Side-chain substitutions in a minibinder against a bacterial MBG domain-containing protein

Target sequence: MSNTGALVVSFDERGLGNTNIDYTLRADATATYACINGGGNHPQAANKETVNGAVSASGSFEPKNGRVVASLSGGPISAGSFSCPNGQRLVLAAVSYTNVVLTDTTNGVSTSVANASRTFFAV

Starting binder, 86 residues: VTESDFEYSYEFRVKSVEDFYRKIDEAFERFKKFPGKGVVLIAEDGNEIRATLAFGGDEALFILDKEKLILTAYAKSEGDKDIILQ

Backbone model:
């Protein structure tokens, strides 16, 4: 997981040929956004919103000696229409990723990846 | 593939993360004895390393718990056990 709350999956695939390999990363995501004031105080319950959505990312990589070592990153999902009043700023308070799947779409191989979550502010 | 896609599982203790990779390489070489081309897809996130071995319509999944150094190997058939456990 990145410092900004993005899902990051590193991978290493072997036994490949010499054509580019296409990958996808997909997950279900939950993100909690909150408003904090200029003092950096923890937000109150009324100044937060939890959003749900899907994360996807894709990439195409050229194998070197039959091997790809790379990563894909997706999210965090946006706050949508949730916004903060003047004098407060929008922060990402927590994220959660489930049903995380990395797929090599060229060879039809996939693997699930462990759920990931992080709390940046207690709310 | 995920753990629930497999009917058989086997647990092993490994000496290190390098030992896990060596066991993956050994298993992949045993699968190469079958006709067809195979791949090993390895993904890491958090405390786990997952390796999916795919050969000619058959698959195996290896999951390492990095803190406990426990390898769980998943197979689609009992016949794959001998390939995994060698």
């Amino acid at each position: 997981m990145s410092n900004t709350g993005a899902l990051v999956v590193s991978f290493d695939e072997r036994g490949l040929g010499n054509t580019n390999i296409d990958y996808t990363l997909r997950a279900d995501a939950t993100a909690t956004y909150a408003c904090i004031n200029g003092g950096g105080n923890h937000p109150q319950a009324a100044n937060k919103e939890t959003v749900n959505g899907a994360v996807s990312a894709s990439g195409s990589f050229e194998p070197k000696n039959g091997r790809v070592v790379a990563s894909l990153s997706g999210g965090p999902i946006s706050a949508g229409s949730f916004s903060c009043p003047n004098g407060q700023r929008l922060v990402l308070a927590a994220v959660s990723y489930t049903n995380v799947v990395l797929t090599d779409t060229t060879n039809g191989v996939s693997t699930s990846v462990a759920n990931a979550s992080r709390t940046f502010f207690a709310v | 593939v995920t753990e629930s896609d497999f009917e058989y599982s086997y647990e092993f203790r490994v000496k290190s993360v390098e030992d896990f990779y060596r066991k993956i390489d050994e298993a992949f070489e045993r699968f190469k004895k079958f006709p067809g081309k195979g791949v090993v897809l390895i993904a890491e996130d958090g405390n786990e390393i997952r390796a999916t071995l795919a050969f000619g319509g058959d698959e195996a999944l290896f999951i390492l718990d990095k803190e406990k150094l426990i390898l769980t190997a998943y197979a689609k058939s009992e016949g794959d056990k001998d390939i995994i456990l060698q």

The site on the MBG domain-containing protein consists mainly of two stretches of strand and loop, L7 to L16 and L102 to A116. The binder's second strand pairs with the first stretch through backbone hydrogen bonds, while its third strand and N-terminus lie against the other. All structures and effects described here are computed, and none has been measured in the laboratory. Each design is made from, and compared with, the best so far, called the template.

1. L41F changes a second-strand leucine that rests against target F11, E13, L102 and V109 to T111. The mutation is expected to lower affinity sharply. Phenylalanine also reaches target Y23 and T103, but the binder's N-terminus loses two hydrogen bonds, suggesting that the ring wedges the partners apart.

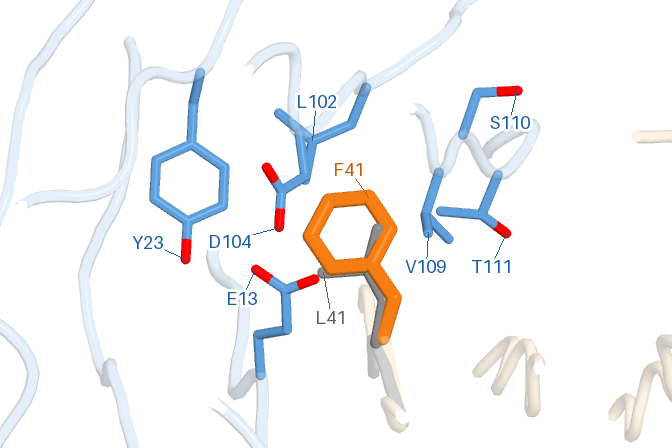
L41F near target E13, Y23, L102 and V109, with the old side chain gray, the new one orange and target residues blue. Each close-up shows one of several predicted models, with close polar atoms joined by dashes; only those that persist from model to model count as bonds in the text.

2. I42L alters a second-strand residue that meets target D12 through both backbone hydrogen bonding and packing. It renders the binder less potent in the prediction. Both contacts persist, so the cost may lie in leucine's weaker preference for strands.

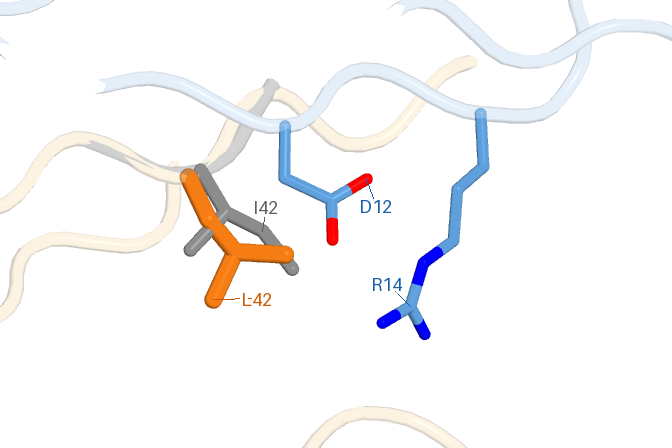
I42L beside target D12 and R14.

3. K37F replaces a loop lysine that grazes target G15, L16 and G17. The predicted verdict is a severely impaired binder. Phenylalanine brushes only G15, and binder T2 loses its hydrogen bond to target S112. A flexible, charged side chain may suit this loop better, though such light contacts hardly explain the size of the loss.

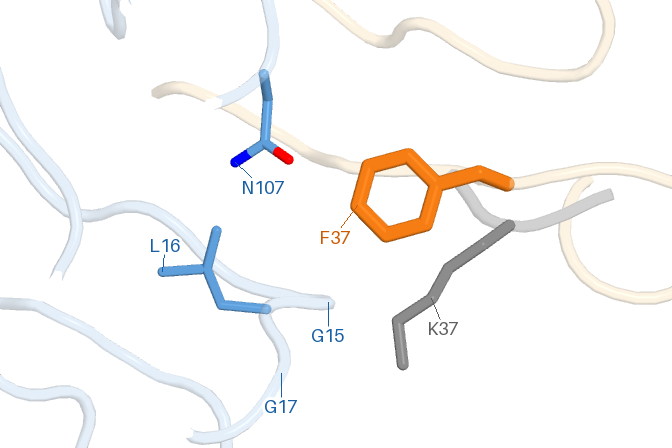
K37F with target G15, L16, G17 and N107.

4. L61F enlarges a fourth-strand residue in marginal contact with target T111. It is expected to raise affinity greatly and enters the template. The ring only skims target T111 and S112, but binder E48 and R50 now meet target A114 and V113, and binder T52 moves its hydrogen bond from target T111 to the S110 backbone. The benefit is probably indirect, through better seating of the third strand.

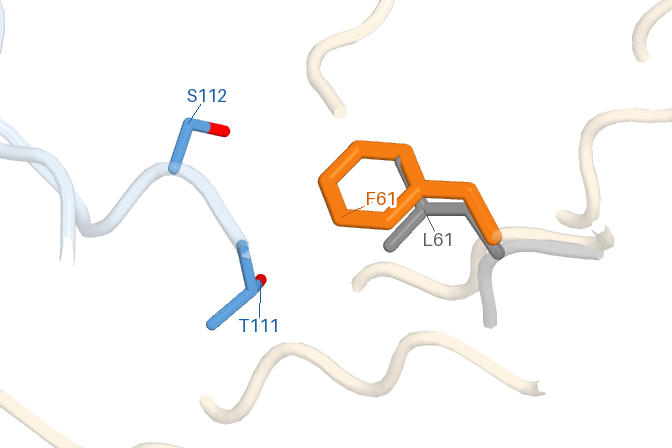
L61F near target T111 and S112.

5. D45Q replaces a second-strand aspartate lying against target V113. It renders the binder more potent in the prediction and is carried forward. Glutamine keeps that contact, adds target V9 and hydrogen-bonds to the backbone of target A114 and N115. Its greater reach and its amide, which can donate hydrogen bonds, likely account for the gain.

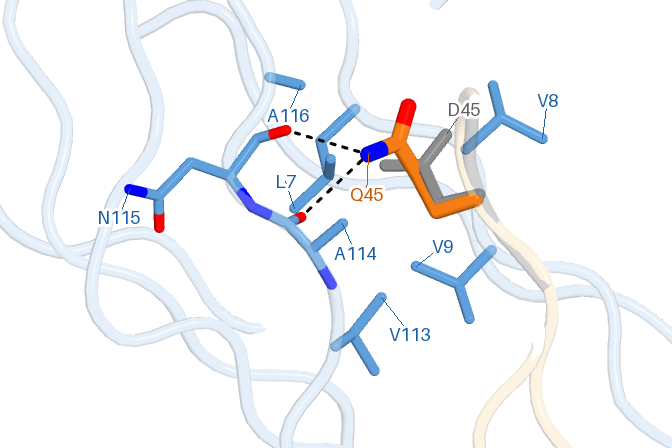
D45Q among target V9, V113, A114 and N115.

6. V39L lengthens a second-strand valine that contacts target V109. The computed verdict is an equivalent binder, and the template stands. Leucine turns instead to target G15, L16 and N107, apparently an even trade.

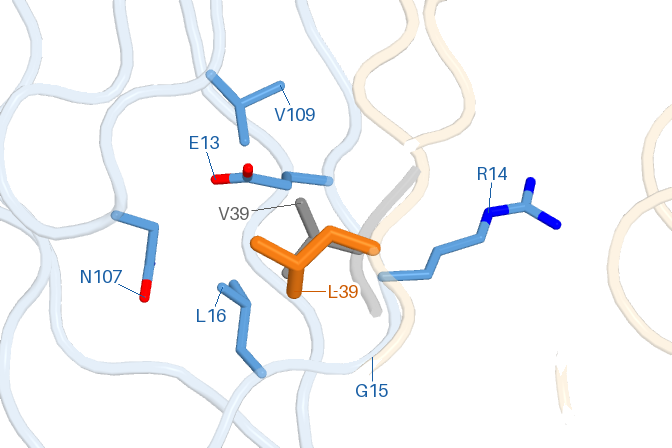
V39L with target G15, L16, N107 and V109.

7. V1W + I42T changes the N-terminal valine, backbone-paired with target S110 and S112, and the isoleucine lying over target D12 and R14. The pair is expected to lower affinity. W1 retains only a hydrogen bond to S110, while T42 keeps its backbone pairing but loses its packing. Either loss could be responsible.

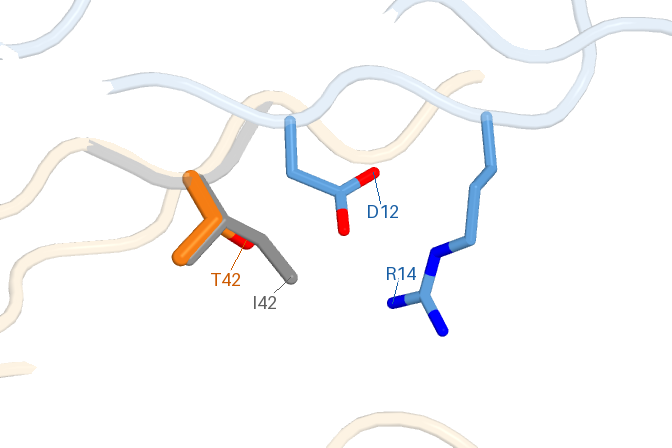
I42T beside target D12 and R14.

8. V40L + A51L enlarges a valine backbone-bonded to target R14 and a third-strand alanine just within reach of target T111. Together they render the binder far less potent in the prediction. Those contacts survive, although binder A54 leaves target V109. The added bulk may strain the binder's own fold, but neither mutation can be singled out.

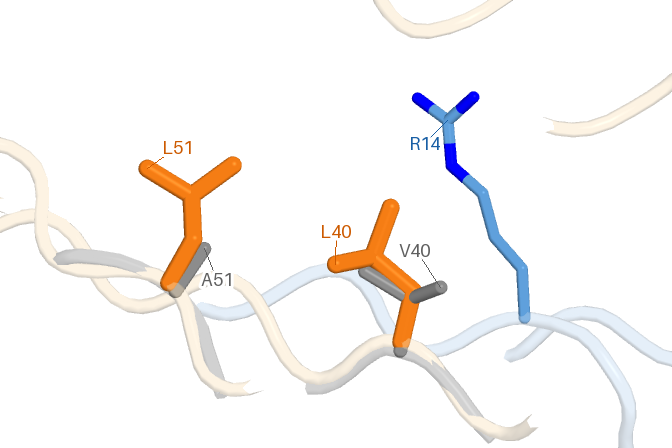
V40L + A51L with target R14.

9. L41H puts a polar ring in place of the leucine, which in this template touches target E13 and V109 to T111. The predicted verdict is a greatly impaired binder. Histidine keeps similar neighbours and even hydrogen-bonds to target T111. Taken with L41F, this suggests a niche that fits an aliphatic side chain better than a flat ring.

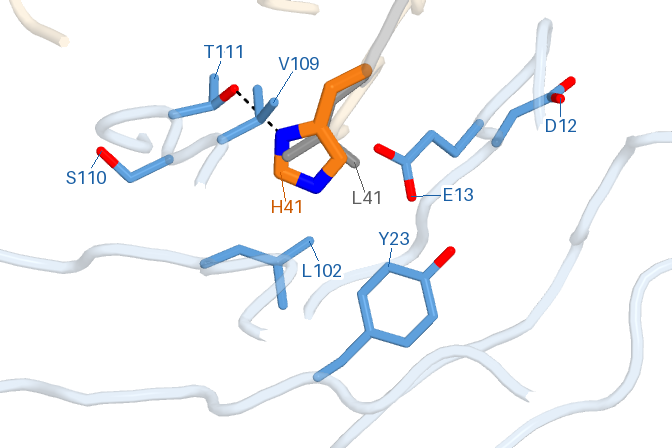
L41H among target E13, L102, V109 and T111.

10. G38V adds a side chain where the second strand passes lightly by target R14 and G15. It is expected to leave affinity intact, and the template is unchanged. Valine stays peripheral, and new contacts of binder V39 with target E13 and binder L41 with target L102 seem to add little.

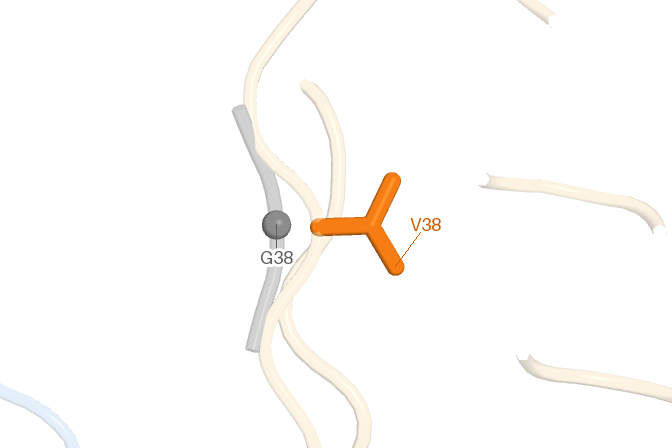
G38V, with no target residue close enough to be drawn.

11. V1S alters the terminal residue whose backbone pairs with target S110 and S112. It renders the binder neither more nor less potent in the prediction and is not kept. Serine preserves the pairing, which probably matters more than the valine side chain.

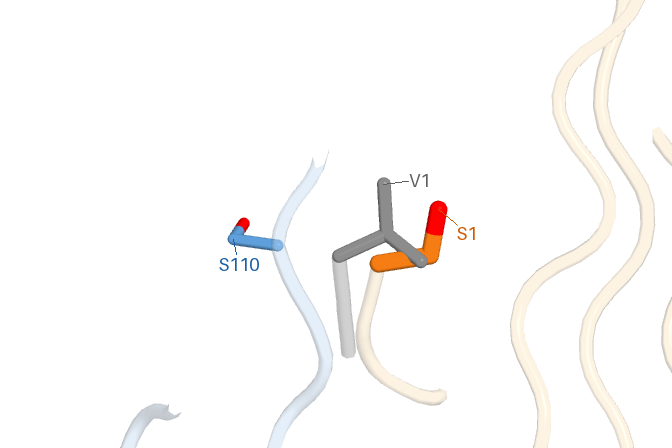
V1S beside target S110.

12. F28L trims a first-helix residue resting on target G15. The computed verdict is an equivalent binder, so the template stays. Leucine leans on target R14 instead, implying that an aromatic ring is dispensable here.

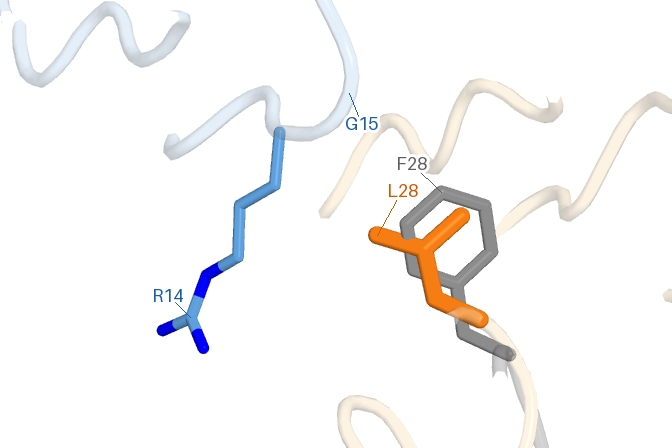
F28L near target R14 and G15.

13. R50N shortens a third-strand arginine that hydrogen-bonds to target S112 and lies along S112 and V113. It is expected to lower affinity. Asparagine bonds to the S112 backbone but no longer reaches V113, and binder T2 loses its bond to S112. A short polar side chain probably covers this nonpolar spot poorly.

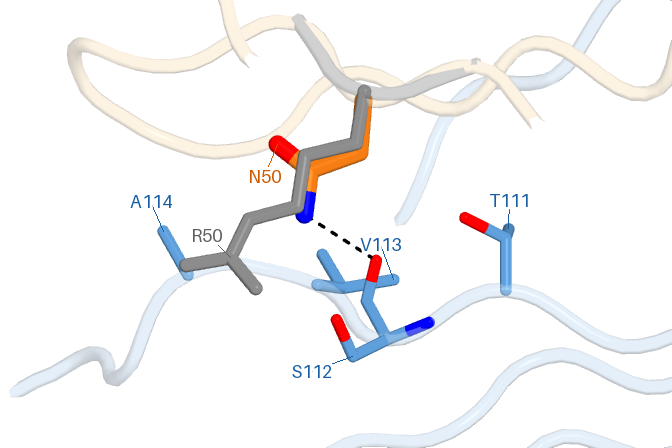
R50N with target T111 to A114.

14. T52H replaces a third-strand threonine that touches target V109 and hydrogen-bonds to the S110 backbone. It leaves predicted potency unchanged and is not retained. Histidine reproduces both interactions, which likely explains the tolerance.

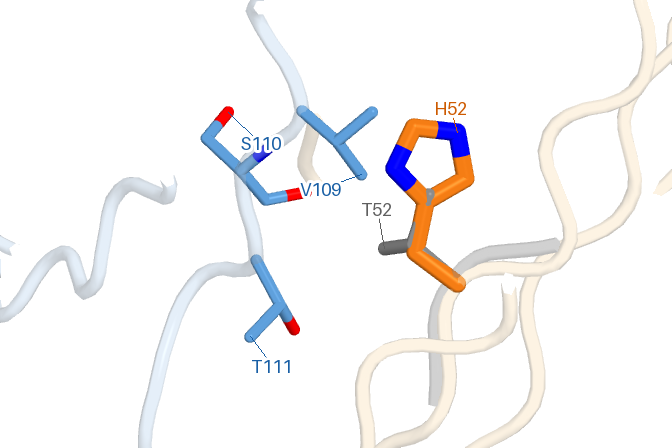
T52H beside target V109, S110 and T111.

15. F28R + F61L removes two rings, one resting on target G15 and the other skimming target T111 and S112. The predicted verdict is an impaired binder. R28 contacts target R14, L61 grazes T111, and binder Q45 trades its bonds to target A114 and N115 for one to V8. That trade also accompanies the neutral F28L, so undoing L61F is the likelier cause, although an arginine beside target R14 may contribute.

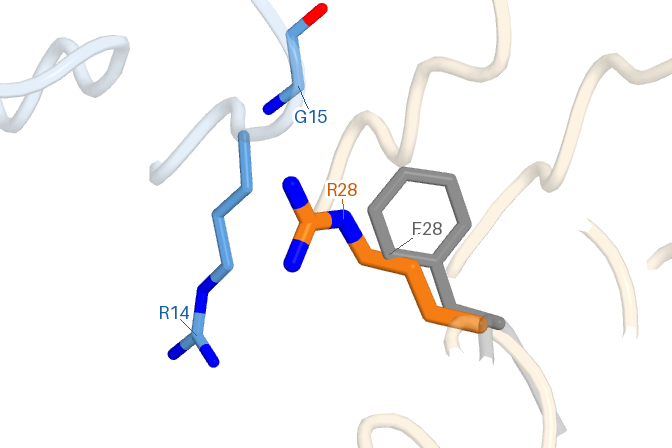
F28R near target R14 and G15.

16. Y21R replaces a first-helix tyrosine in faint contact with target R14. It is expected to leave affinity intact, and the template stands. Arginine forms a salt bridge with target D12 but also approaches target R67, so attraction and repulsion may cancel.

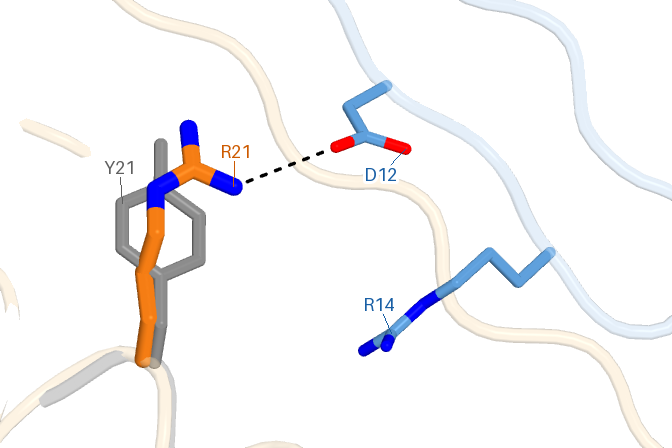
Y21R with target D12 and R14.

17. G38V + K81L changes the glycine near target R14 and G15 together with a second-helix lysine that has no lasting target contact. The pair renders the binder more potent in the prediction, and both enter the template. Neither new side chain engages the target closely, but binder V39 gains target E13, and binder L41 gains target F11 and L102. Since G38V alone is neutral, K81L appears necessary, perhaps by steadying the fold alone or together with V38.

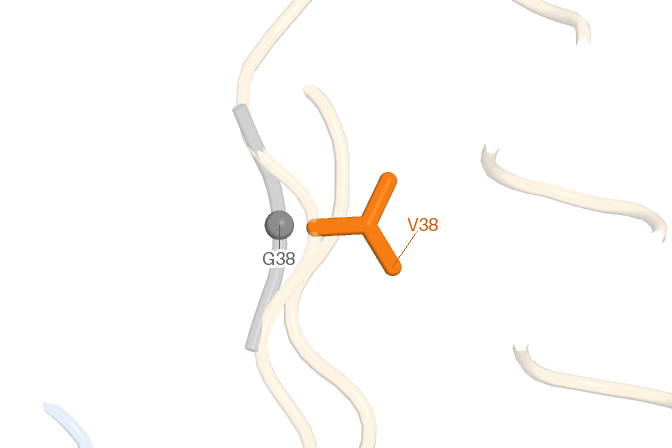
G38V in close-up, with no target residue near enough to show.

18. R50V replaces the arginine that bonds to target S112 and touches V113. The computed verdict is an equivalent binder, and R50 stays. Valine gives up the hydrogen bond but lies against target T111 and V113. Binder T2 loses its bond to S112 here as in R50N, so the difference between the two more plausibly reflects V113 contact or strand preference.

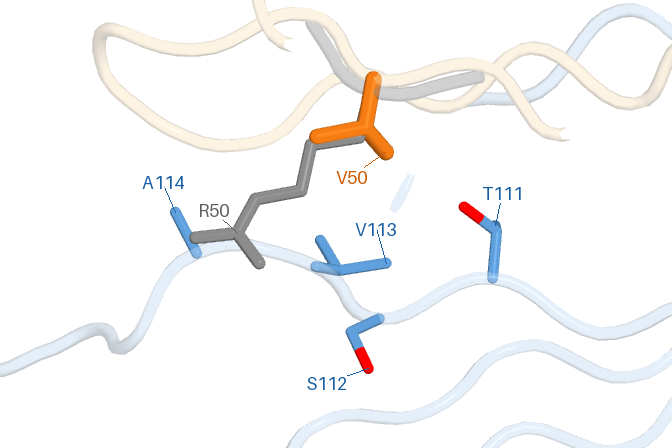
R50V with target T111 to A114.

The best design overall carries G38V + D45Q + L61F + K81L. It is predicted to bind far better than the starting binder, and its interface is modelled with confidence.

Final sequence: VTESDFEYSYEFRVKSVEDFYRKIDEAFERFKKFPGKVVVLIAEQGNEIRATLAFGGDEAFFILDKEKLILTAYAKSEGDLDIILQ

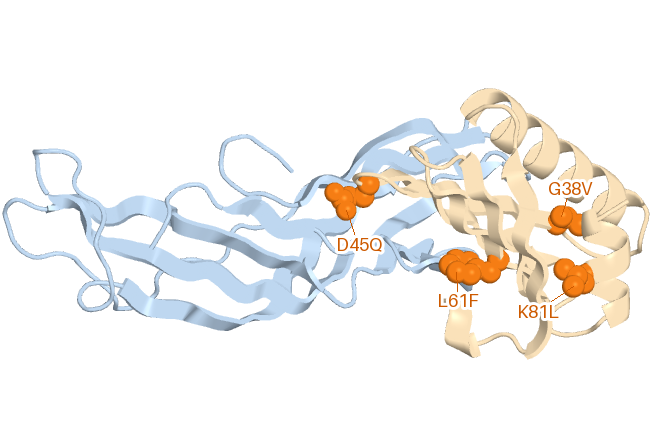
The final complex, with the target pale blue, the binder pale orange and the side chains that differ from the start as orange spheres.

For this target, the predictions favor a binder held by backbone pairing, with binder positions 40, 42 and 44 bonded to target R14, D12 and S10, and position 1 to target S110 and S112. Binder D25 adds a salt bridge to target R14, though its contribution is untested. On this framework the preferred binder side chains are aliphatic leucine at 41, β-branched, nonpolar isoleucine at 42, glutamine at 45 to reach the target backbone, and arginine or valine at 50 to cover target V113. Phenylalanine at 61 and the combination of V38 and L81 appear to help with little direct contact.

Binder positions 1, 21, 28, 39 and 52 each tolerate at least one substitution without predicted gain. The predictions disfavor rings at 41, phenylalanine at 37, leucine at 42, asparagine at 50, and the pairs V1W + I42T and V40L + A51L. They also show that an added contact or salt bridge need not improve a design, so each is best weighed against what it displaces and the charges around it.